The target was a bacterial protein containing a DUF1883 domain. Its binding site lay mainly across a set of beta strands and their adjoining loops, with a short stretch of helix to one side.

Target sequence: MNFLHYELRLKKGDVVEVKIDKQANVQLLDEISFTNYKKGKKYSSIGGLSKDLLVKLTSPYKGLWHLVVDLGGHAGTVKASVQVNKG

The binder was a nanobody, numbered here sequentially along its chain, and it began as: QVQLQESGGGLVAAGGSLRLSCAASGNIRNINEVGWYRQAPGKERELVASIGSLGSTFYADSVKGRFTISRDNAKNTVYLAMASLKPEDTAVYYCAARVVKRRGGTITLAMDFAYWGQGTQVTVSS

The two are predicted to dock like this:
């Protein structure tokens, strides 16, 4: 499954703003969850399927986070841009 | 753009070791992630290991504990150290890079690994 990916070092309360050009899954995953995501195993995340083209995800604790944007296995492409606002 | 050149492949006996190198040139500051893929004859290309710009690593279950991905930023080179090699590791190994565009604090993501090396053959004899 193709996905967009970007690594972010975040602190608690940092807001990740994501602009997408169409409906997509937009998620923040910690290291363990991102590994499971790539392996097709169960994982947890912040965010999910968004119909809104501006998505705001807030980091719940400091660490290395993985922003992932995908189409749930559906065909097509999505464009995303990312900006981080320190909280 | 980005150019990738693999090296370090060859013939090795089962149980042996090799280290692959992926040297990057061009607009390397835009590289977000480097992955090592492999393709055996008649099989689909599979992701073996990857390393992100902030150091996050991933390994396929088939190679975890035997392969190590690392990066030397001074040389703009990503390495795949392969130990305890098995005949089933025989494949052409490719490095690939995912890039981003950066403008004034905004980062634009691309979906595909856009840049690929030519590949290097690894053959593990029994």
């Amino acid at each position: 499954m193709n996905f967009l990916h970007y690594e972010l070092r975040l602190k608690k309360g940092d807001v990740v703003e994501v602009k997408i050009d169409k409906q997509a899954n937009v998620q923040l995953l910690d290291e363990i969850s991102f590994t499971n995501y790539k392996k097709g195993k169960k994982y947890s995340s912040i965010g999910g399927l968004s119909k809104d083209l501006l998505v705001k995800l807030t980091s719940p604790y400091k660490g290395l986070w993985h922003l992932v944007v995908d189409l749930g296995g559906h065909a097509g492409t999505v464009k995303a841009s990312v900006q981080v606002n320190k909280g | 753009q980005v150019q990738l050149q693999e090296s370090g492949g060859g013939l090795v006996a089962a149980g042996g070791s090799l280290r692959l190198s992926c040297a990057a040139s061009g607009n390397i500051r835009n590289i977000n992630e480097v992955g090592w893929y492999r393709q055996a004859p008649g099989k689909e290309r599979e992701l073996v290991a990857s390393i992100g710009s902030l150091g996050s690593t991933f390994y396929a279950d088939s190679v975890k504990g035997r392969f190590t991905i690392s990066r030397d930023n001074a040389k703009n080179t990503v390495y795949l150290a392969m130990a305890s090699l098995k005949p089933e590791d025989t494949a052409v190994y490719y490095c690939a890079a995912r890039v981003v565009k950066r403008r004034g604090g905004t980062i634009t993501l691309a979906m595909d690994f856009a840049y690929w090396g030519q590949g290097t053959q690894v053959t593990v004899s029994s």

All structures and outcomes here were computed, so every statement about binding is a prediction, not a measurement.

At the start, the binder's CDR3 paired backbone to backbone with target Ala80 and Val82 and laid hydrophobic side chains against Leu4 and Tyr6. CDR2 gathered around target Glu7 and reached Lys38 and Lys39, while CDR1 met His5. Each mutant was built from, and compared with, the best design so far, called the template.

As for p.Thr106Ile + p.Thr108Gln + p.Ala110Trp, the binder was predicted to bind better, and this mutant became the template. In CDR3, Thr106 had only grazed the target, whereas the more hydrophobic Ile106 rested against target Gln83. Positions 108 and 110 stayed peripheral, but binder Met111 gained contact with target Phe3 and Leu71. No single replacement could be given the credit.

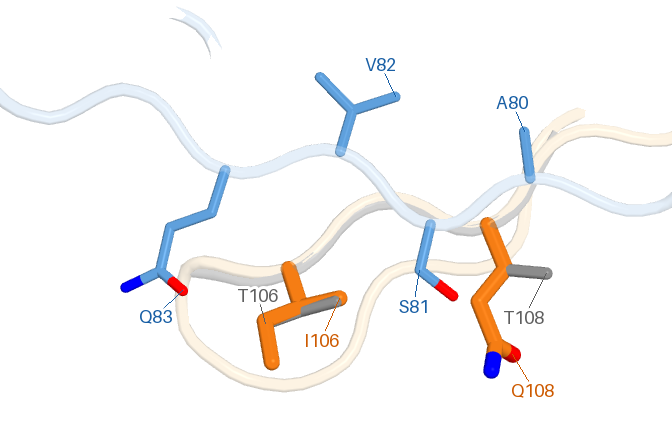
Replacements p.Thr106Ile + p.Thr108Gln beside target Ala80, Ser81, Val82 and Gln83, with old side chains in gray, new ones in orange and target residues in blue. Dashes in these pictures mark polar contacts in a single prediction; the discussion ignores those that don't recur across predictions.

With p.Ser53Arg, the modelled association improved, giving a new template. Serine in CDR2 had offered a backbone hydrogen bond to target Glu7. Arginine kept it, bonded to the Glu7 backbone as well, and both lay against and hydrogen-bonded to target Tyr6. Its reach and polar tip probably outweighed the loss of binder Glu33's bond to target His5.

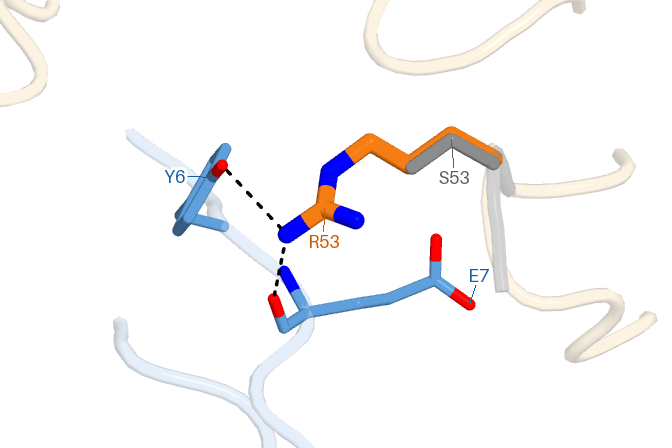
Replacement p.Ser53Arg with target Tyr6 and Glu7.

The p.Val100Leu mutant's predicted engagement remained steady, so the template stayed. Both side chains at this CDR3 position touched target Tyr6. Binder Asn32 lost its contact with that ring and CDR2 bonds shifted toward target Glu7, apparently an even exchange.

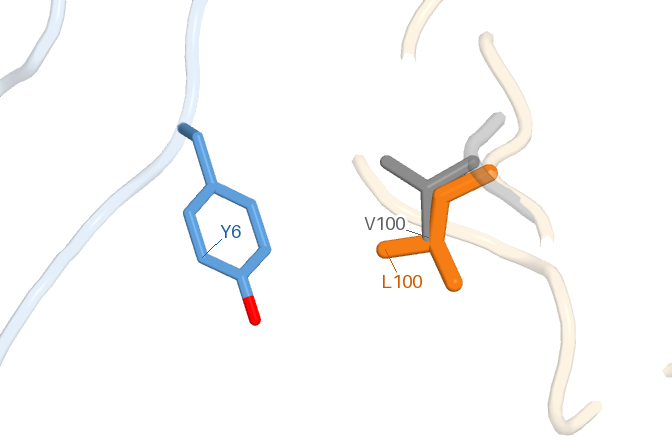
Replacement p.Val100Leu with target Tyr6.

As for p.Arg102Tyr + p.Gly105Leu + p.Leu109Phe, computed binding ended up worse, and the mutant was dropped. In CDR3, Tyr102 bonded to target Tyr6 and Leu105 met Gln83, where their predecessors had hardly reached. Phe109 kept leucine's contacts with target Leu4, Tyr6 and Val82 and also pressed against Ala80. Added contacts cannot explain the decline, though a crowded ring or the loss of a flexible glycine might.

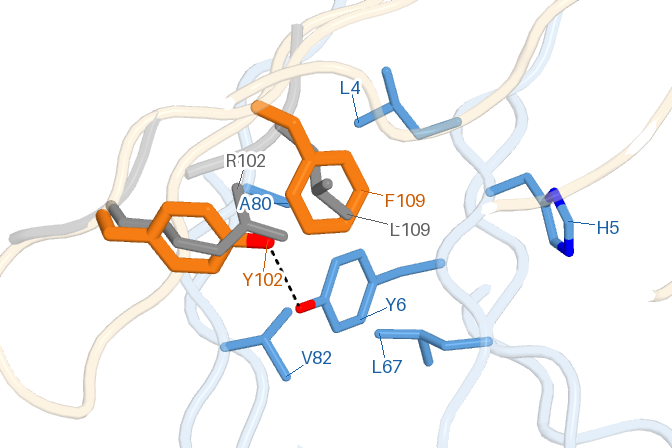
Replacements p.Leu109Phe + p.Arg102Tyr with target Leu4, His5, Tyr6, Leu67, Ala80 and Val82.

With p.Phe58Asp + p.Arg102Met + p.Ile107Thr, the predicted association held, leaving the template in place. Phe58 in CDR2 had leaned on target Lys38 and Lys39, while aspartate formed a salt bridge with Lys38. Met102 made no lasting contact. Thr107, branched near the backbone like isoleucine, preserved the contact with target Tyr6 and the backbone bond to Val82.

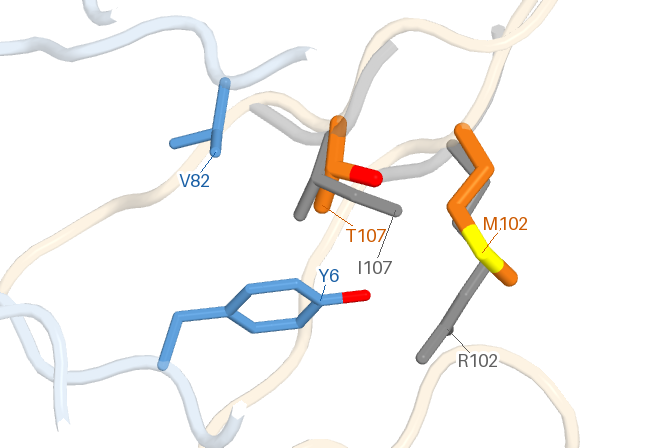
Replacements p.Ile107Thr + p.Arg102Met with target Tyr6 and Val82.

The p.Asp112Ser mutant's predicted engagement faded, and it was set aside. Neither residue at this CDR3 position held a stable target contact, although binder Ile106 slipped away from target Gln83. The aspartate may have helped shape the loop, but the contacts left the cause unclear.

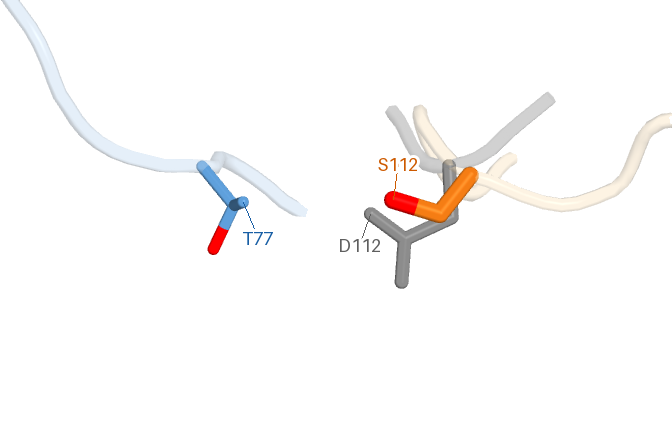
Replacement p.Asp112Ser near target Thr77.

As for p.Gly52His + p.Leu54Tyr + p.Trp110Val, the binder was predicted to bind far worse, and the template stood. In CDR2, His52 reached target His5 and Glu7 where glycine had scarcely touched, and Tyr54 traded leucine's contact with target Leu8 for Arg9. Val110 remained marginal. Binder Phe58 and Asp61 both lost target Lys39, suggesting that the added bulk displaced this side of the nanobody.

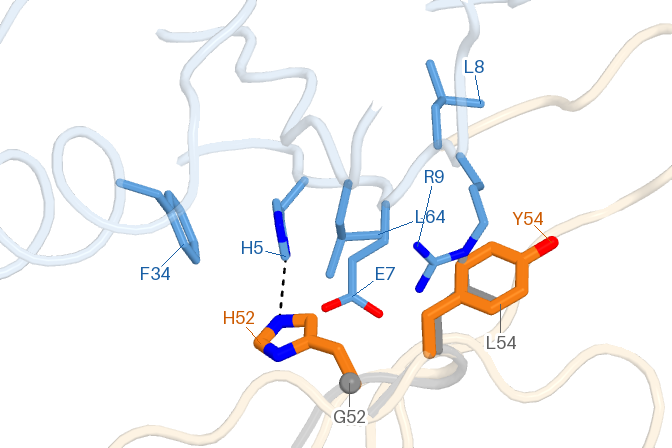
Replacements p.Leu54Tyr + p.Gly52His with target His5, Glu7, Leu8, Arg9, Phe34 and Leu64.

With p.Ile107Tyr, the modelled association deteriorated sharply, and the replacement was discarded. Tyrosine retained isoleucine's contact with target Tyr6 and its backbone bond to Val82, so the contacts gave no explanation. Since threonine had been tolerated in combination, a ring may simply have fitted poorly here.

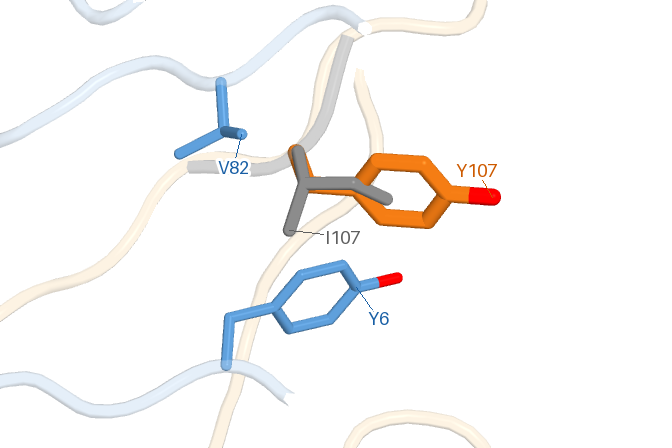
Replacement p.Ile107Tyr with target Tyr6 and Val82.

The p.Phe58Gln + p.Leu109Thr + p.Met111Leu mutant's predicted engagement fell steeply, and it was not kept. The complex could not be modelled reliably, so its new contacts were unknown. In the template, Phe58 had met the target's helical lysines, Leu109 had covered Leu4, Tyr6 and Val82, and Met111 had spanned Asn2, Phe3, Leu4, Leu71, Thr77 and Val78. Disturbing these largely hydrophobic contacts together was plausibly too much.

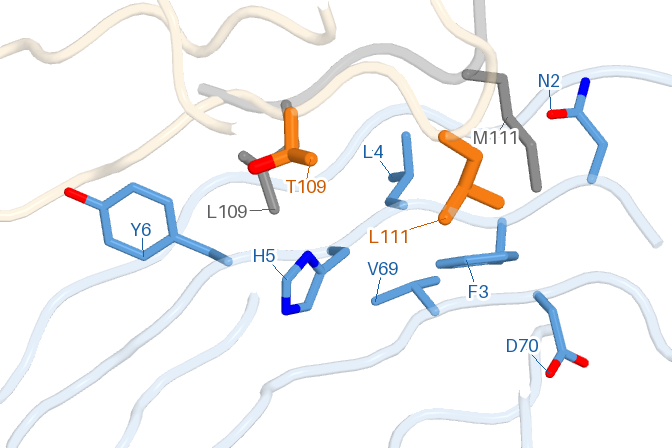
Replacements p.Met111Leu + p.Leu109Thr, laid onto the template's pose, with target Asn2, Phe3, Leu4, His5, Tyr6, Val69 and Asp70.

As for p.Arg53Ser + p.Phe58Asn + p.Ile106Thr, computed binding ended up far worse, so the template stayed. Ser53 gave up arginine's hold on target Tyr6 and Glu7, Asn58 lost the lysines, and Thr106 exchanged packing against target Ser81 and Gln83 for a hydrogen bond to Gln83. Removing Arg53, helpful on its own earlier, probably contributed.

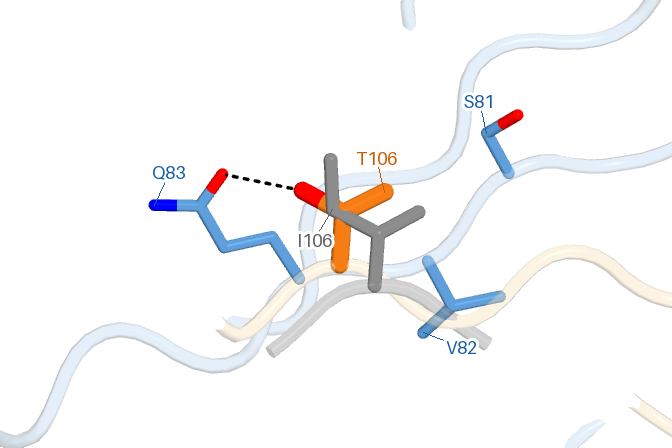
Replacement p.Ile106Thr with target Ser81, Val82 and Gln83.

With p.Gly52His alone, the predicted association deteriorated, and the mutant was rejected. Histidine again bonded to target His5 and lay against His5 and Glu7, but binder Leu54 lost target Leu8. The space left by glycine may have let CDR2 settle properly. The decline was milder than in the earlier triple mutant, implicating the other replacements there too.

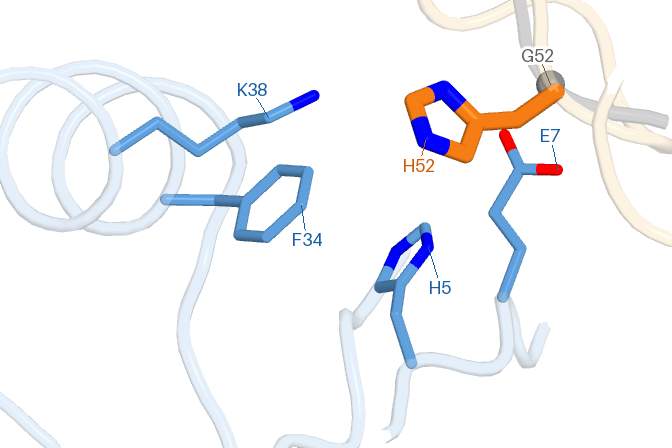
Replacement p.Gly52His with target His5, Glu7, Phe34 and Lys38.

The p.Ile107His mutant's modelled engagement dropped sharply, and it went no further. Histidine kept isoleucine's contacts and added a hydrogen bond to target Tyr6, while binder Glu33 regained His5. Those gains did not explain the outcome, but a second ring faring badly suggested that shape mattered at 107.

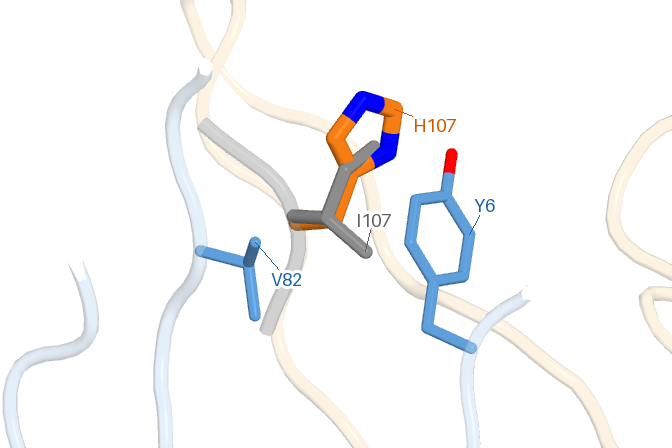
Replacement p.Ile107His with target Tyr6 and Val82.

As for p.Trp110Glu, the binder was predicted to bind about as well as before, and tryptophan stayed. It had only brushed target Leu4, Val78 and Lys79, and glutamate only brushed Leu4. Tolerance of so different a side chain suggested that it contributed little.

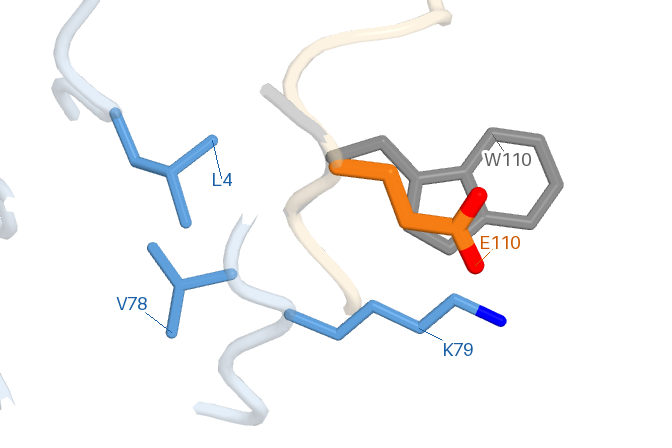
Replacement p.Trp110Glu with target Leu4, Val78 and Lys79.

With p.Gly52Glu + p.Tyr59Asn + p.Asp112Asn, the computed association weakened, and the template was retained. Glu52 bonded to target His5 but brought a negative charge close to Glu7. Asn59 lost tyrosine's faint contact with target Lys39, and Asn112, like aspartate, had no firm partner. The binder's other contacts with Leu8 and Lys39 also went. Charge repulsion may have added to the cost of filling position 52, though this was not isolated.

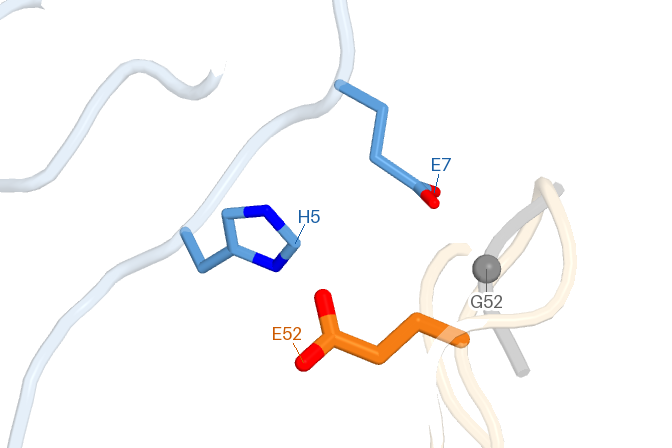
Replacement p.Gly52Glu with target His5 and Glu7.

The p.Asn32Gln mutant's predicted engagement faded, so asparagine remained in CDR1. Both amides bonded to the backbone of target His5 and touched Tyr6, while binder Ile106 lost target Gln83 in the mutant. The extra methylene may have nudged the binder out of position, though the local contacts showed no defect.

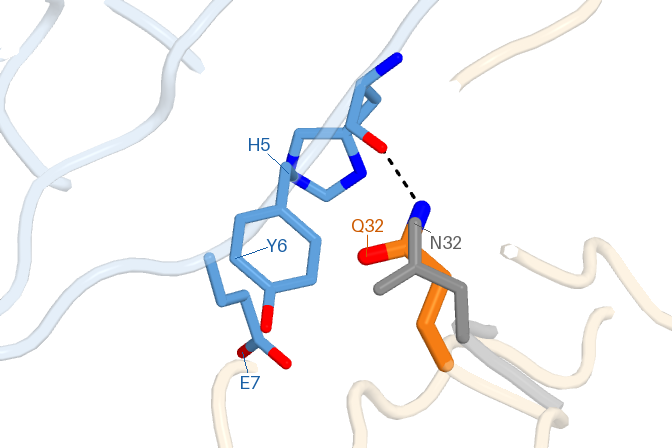
Replacement p.Asn32Gln with target His5, Tyr6 and Glu7.

As for p.Tyr59Gln, modelled binding ended up about the same, and the template was unchanged. Tyrosine at this edge of CDR2 had only skimmed target Lys39, so glutamine's lack of contact apparently cost little.

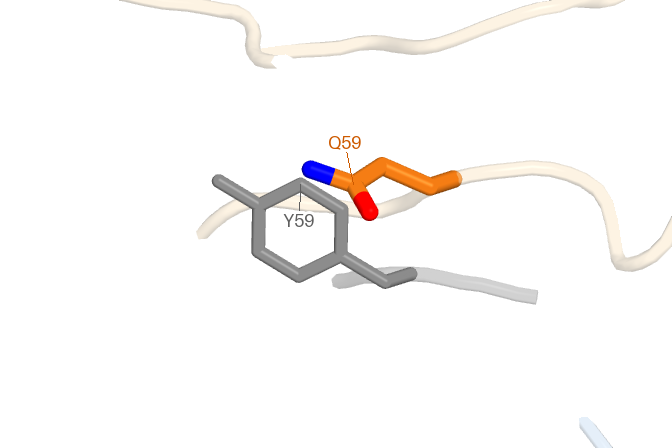
Replacement p.Tyr59Gln, with no target residue close enough to be drawn.

With p.Phe58Arg, the predicted association improved, and this mutant became the template. Arginine left target Lys38 and Lys39 and lay against Phe3, an aromatic partner well suited to its flat, charged tip. Binder Gly55 and Ser56 gained hydrogen bonds to target Glu7, while Ser56 lost Glu31 and framework Asp61 lost its salt bridge to Lys39. A closer fit to the strand seemed to outweigh those losses.

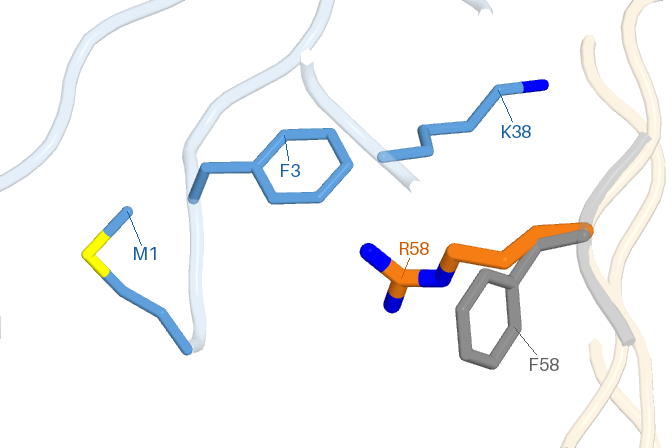
Replacement p.Phe58Arg, with the old binder laid onto the new pose, beside target Met1, Phe3 and Lys38.

The p.Lys101Glu + p.Gln108Thr mutant's computed engagement remained steady, and neither CDR3 replacement was carried forward. Position 101 had no persistent contact with either charge. Gln108 had by now bonded to target Ser81 and the Ala80 backbone, and threonine kept the former while swapping the latter for contact with Lys79. Binder Arg98 lost a bond to target Asn2, at no evident net cost.

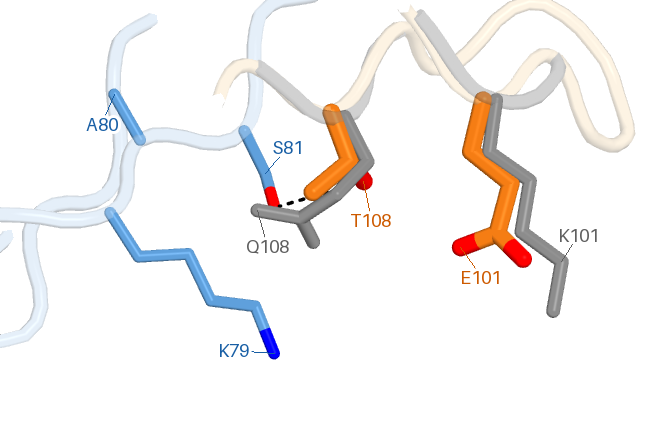
Replacements p.Gln108Thr + p.Lys101Glu with target Lys79, Ala80 and Ser81.

As for p.Val100Leu + p.Leu109Val, the binder was predicted to bind better, and both replacements were kept. Leu100 touched target Tyr6 as valine had. The smaller Val109 gave up target Val82 but retained Leu4, Tyr6 and the backbone bond to Ala80. Nearby, binder Met111 gained a backbone bond to target Val78 and Asp112 bonded to Thr77. Valine favors strands and may have let the pairing extend. Leu100 alone had been neutral, but on an earlier template, so the credit remained shared.

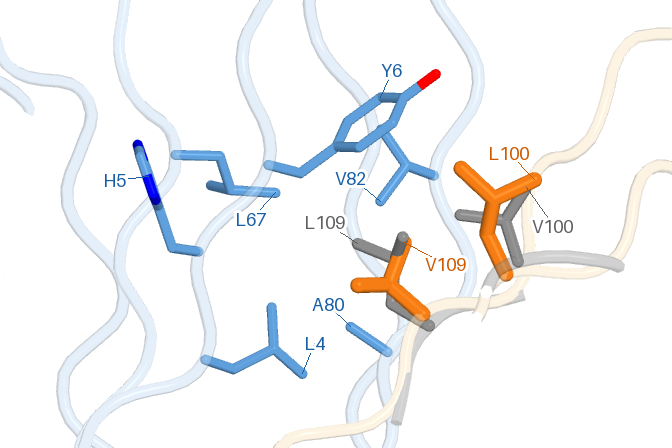
Replacements p.Leu109Val + p.Val100Leu with target Leu4, His5, Tyr6, Leu67, Ala80 and Val82.

That mutant was the best design overall, with a confidently modelled interface and far better predicted binding than the start. It carried p.Ser53Arg + p.Phe58Arg + p.Val100Leu + p.Thr106Ile + p.Thr108Gln + p.Leu109Val + p.Ala110Trp.

Final sequence: QVQLQESGGGLVAAGGSLRLSCAASGNIRNINEVGWYRQAPGKERELVASIGRLGSTRYADSVKGRFTISRDNAKNTVYLAMASLKPEDTAVYYCAARVLKRRGGIIQVWMDFAYWGQGTQVTVSS

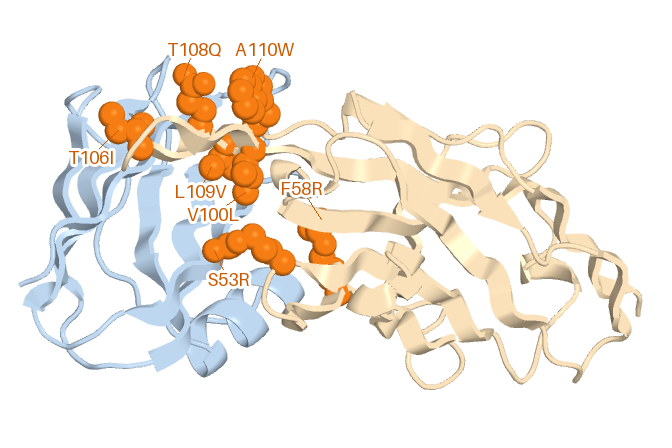
The whole final complex, with the target in pale blue, the binder in pale orange and side chains that differ from the start as orange spheres.

For this target, the predictions favored a CDR3 whose backbone paired with target Val78, Ala80 and Val82, and whose nonpolar side chains covered the patch around Leu4 and Tyr6. That meant compact, branched residues at binder positions 107 and 109, valine or leucine at 100, and methionine at 111 reaching toward target Phe3. Isoleucine at 106 accompanied these, lying against target Ser81 and Gln83. In CDR2, the predictions favored arginine at 53 beside target Tyr6 and at 58 beside Phe3, with residues 53 to 56 hydrogen-bonding to Glu7.

They also favored keeping binder Gly52, Asn32 and Asp112, while positions 59 and 110 tolerated the single replacements tried. The clearest things to avoid were rings at 107 and added bulk at 52, where even a new hydrogen bond came with weaker predicted binding.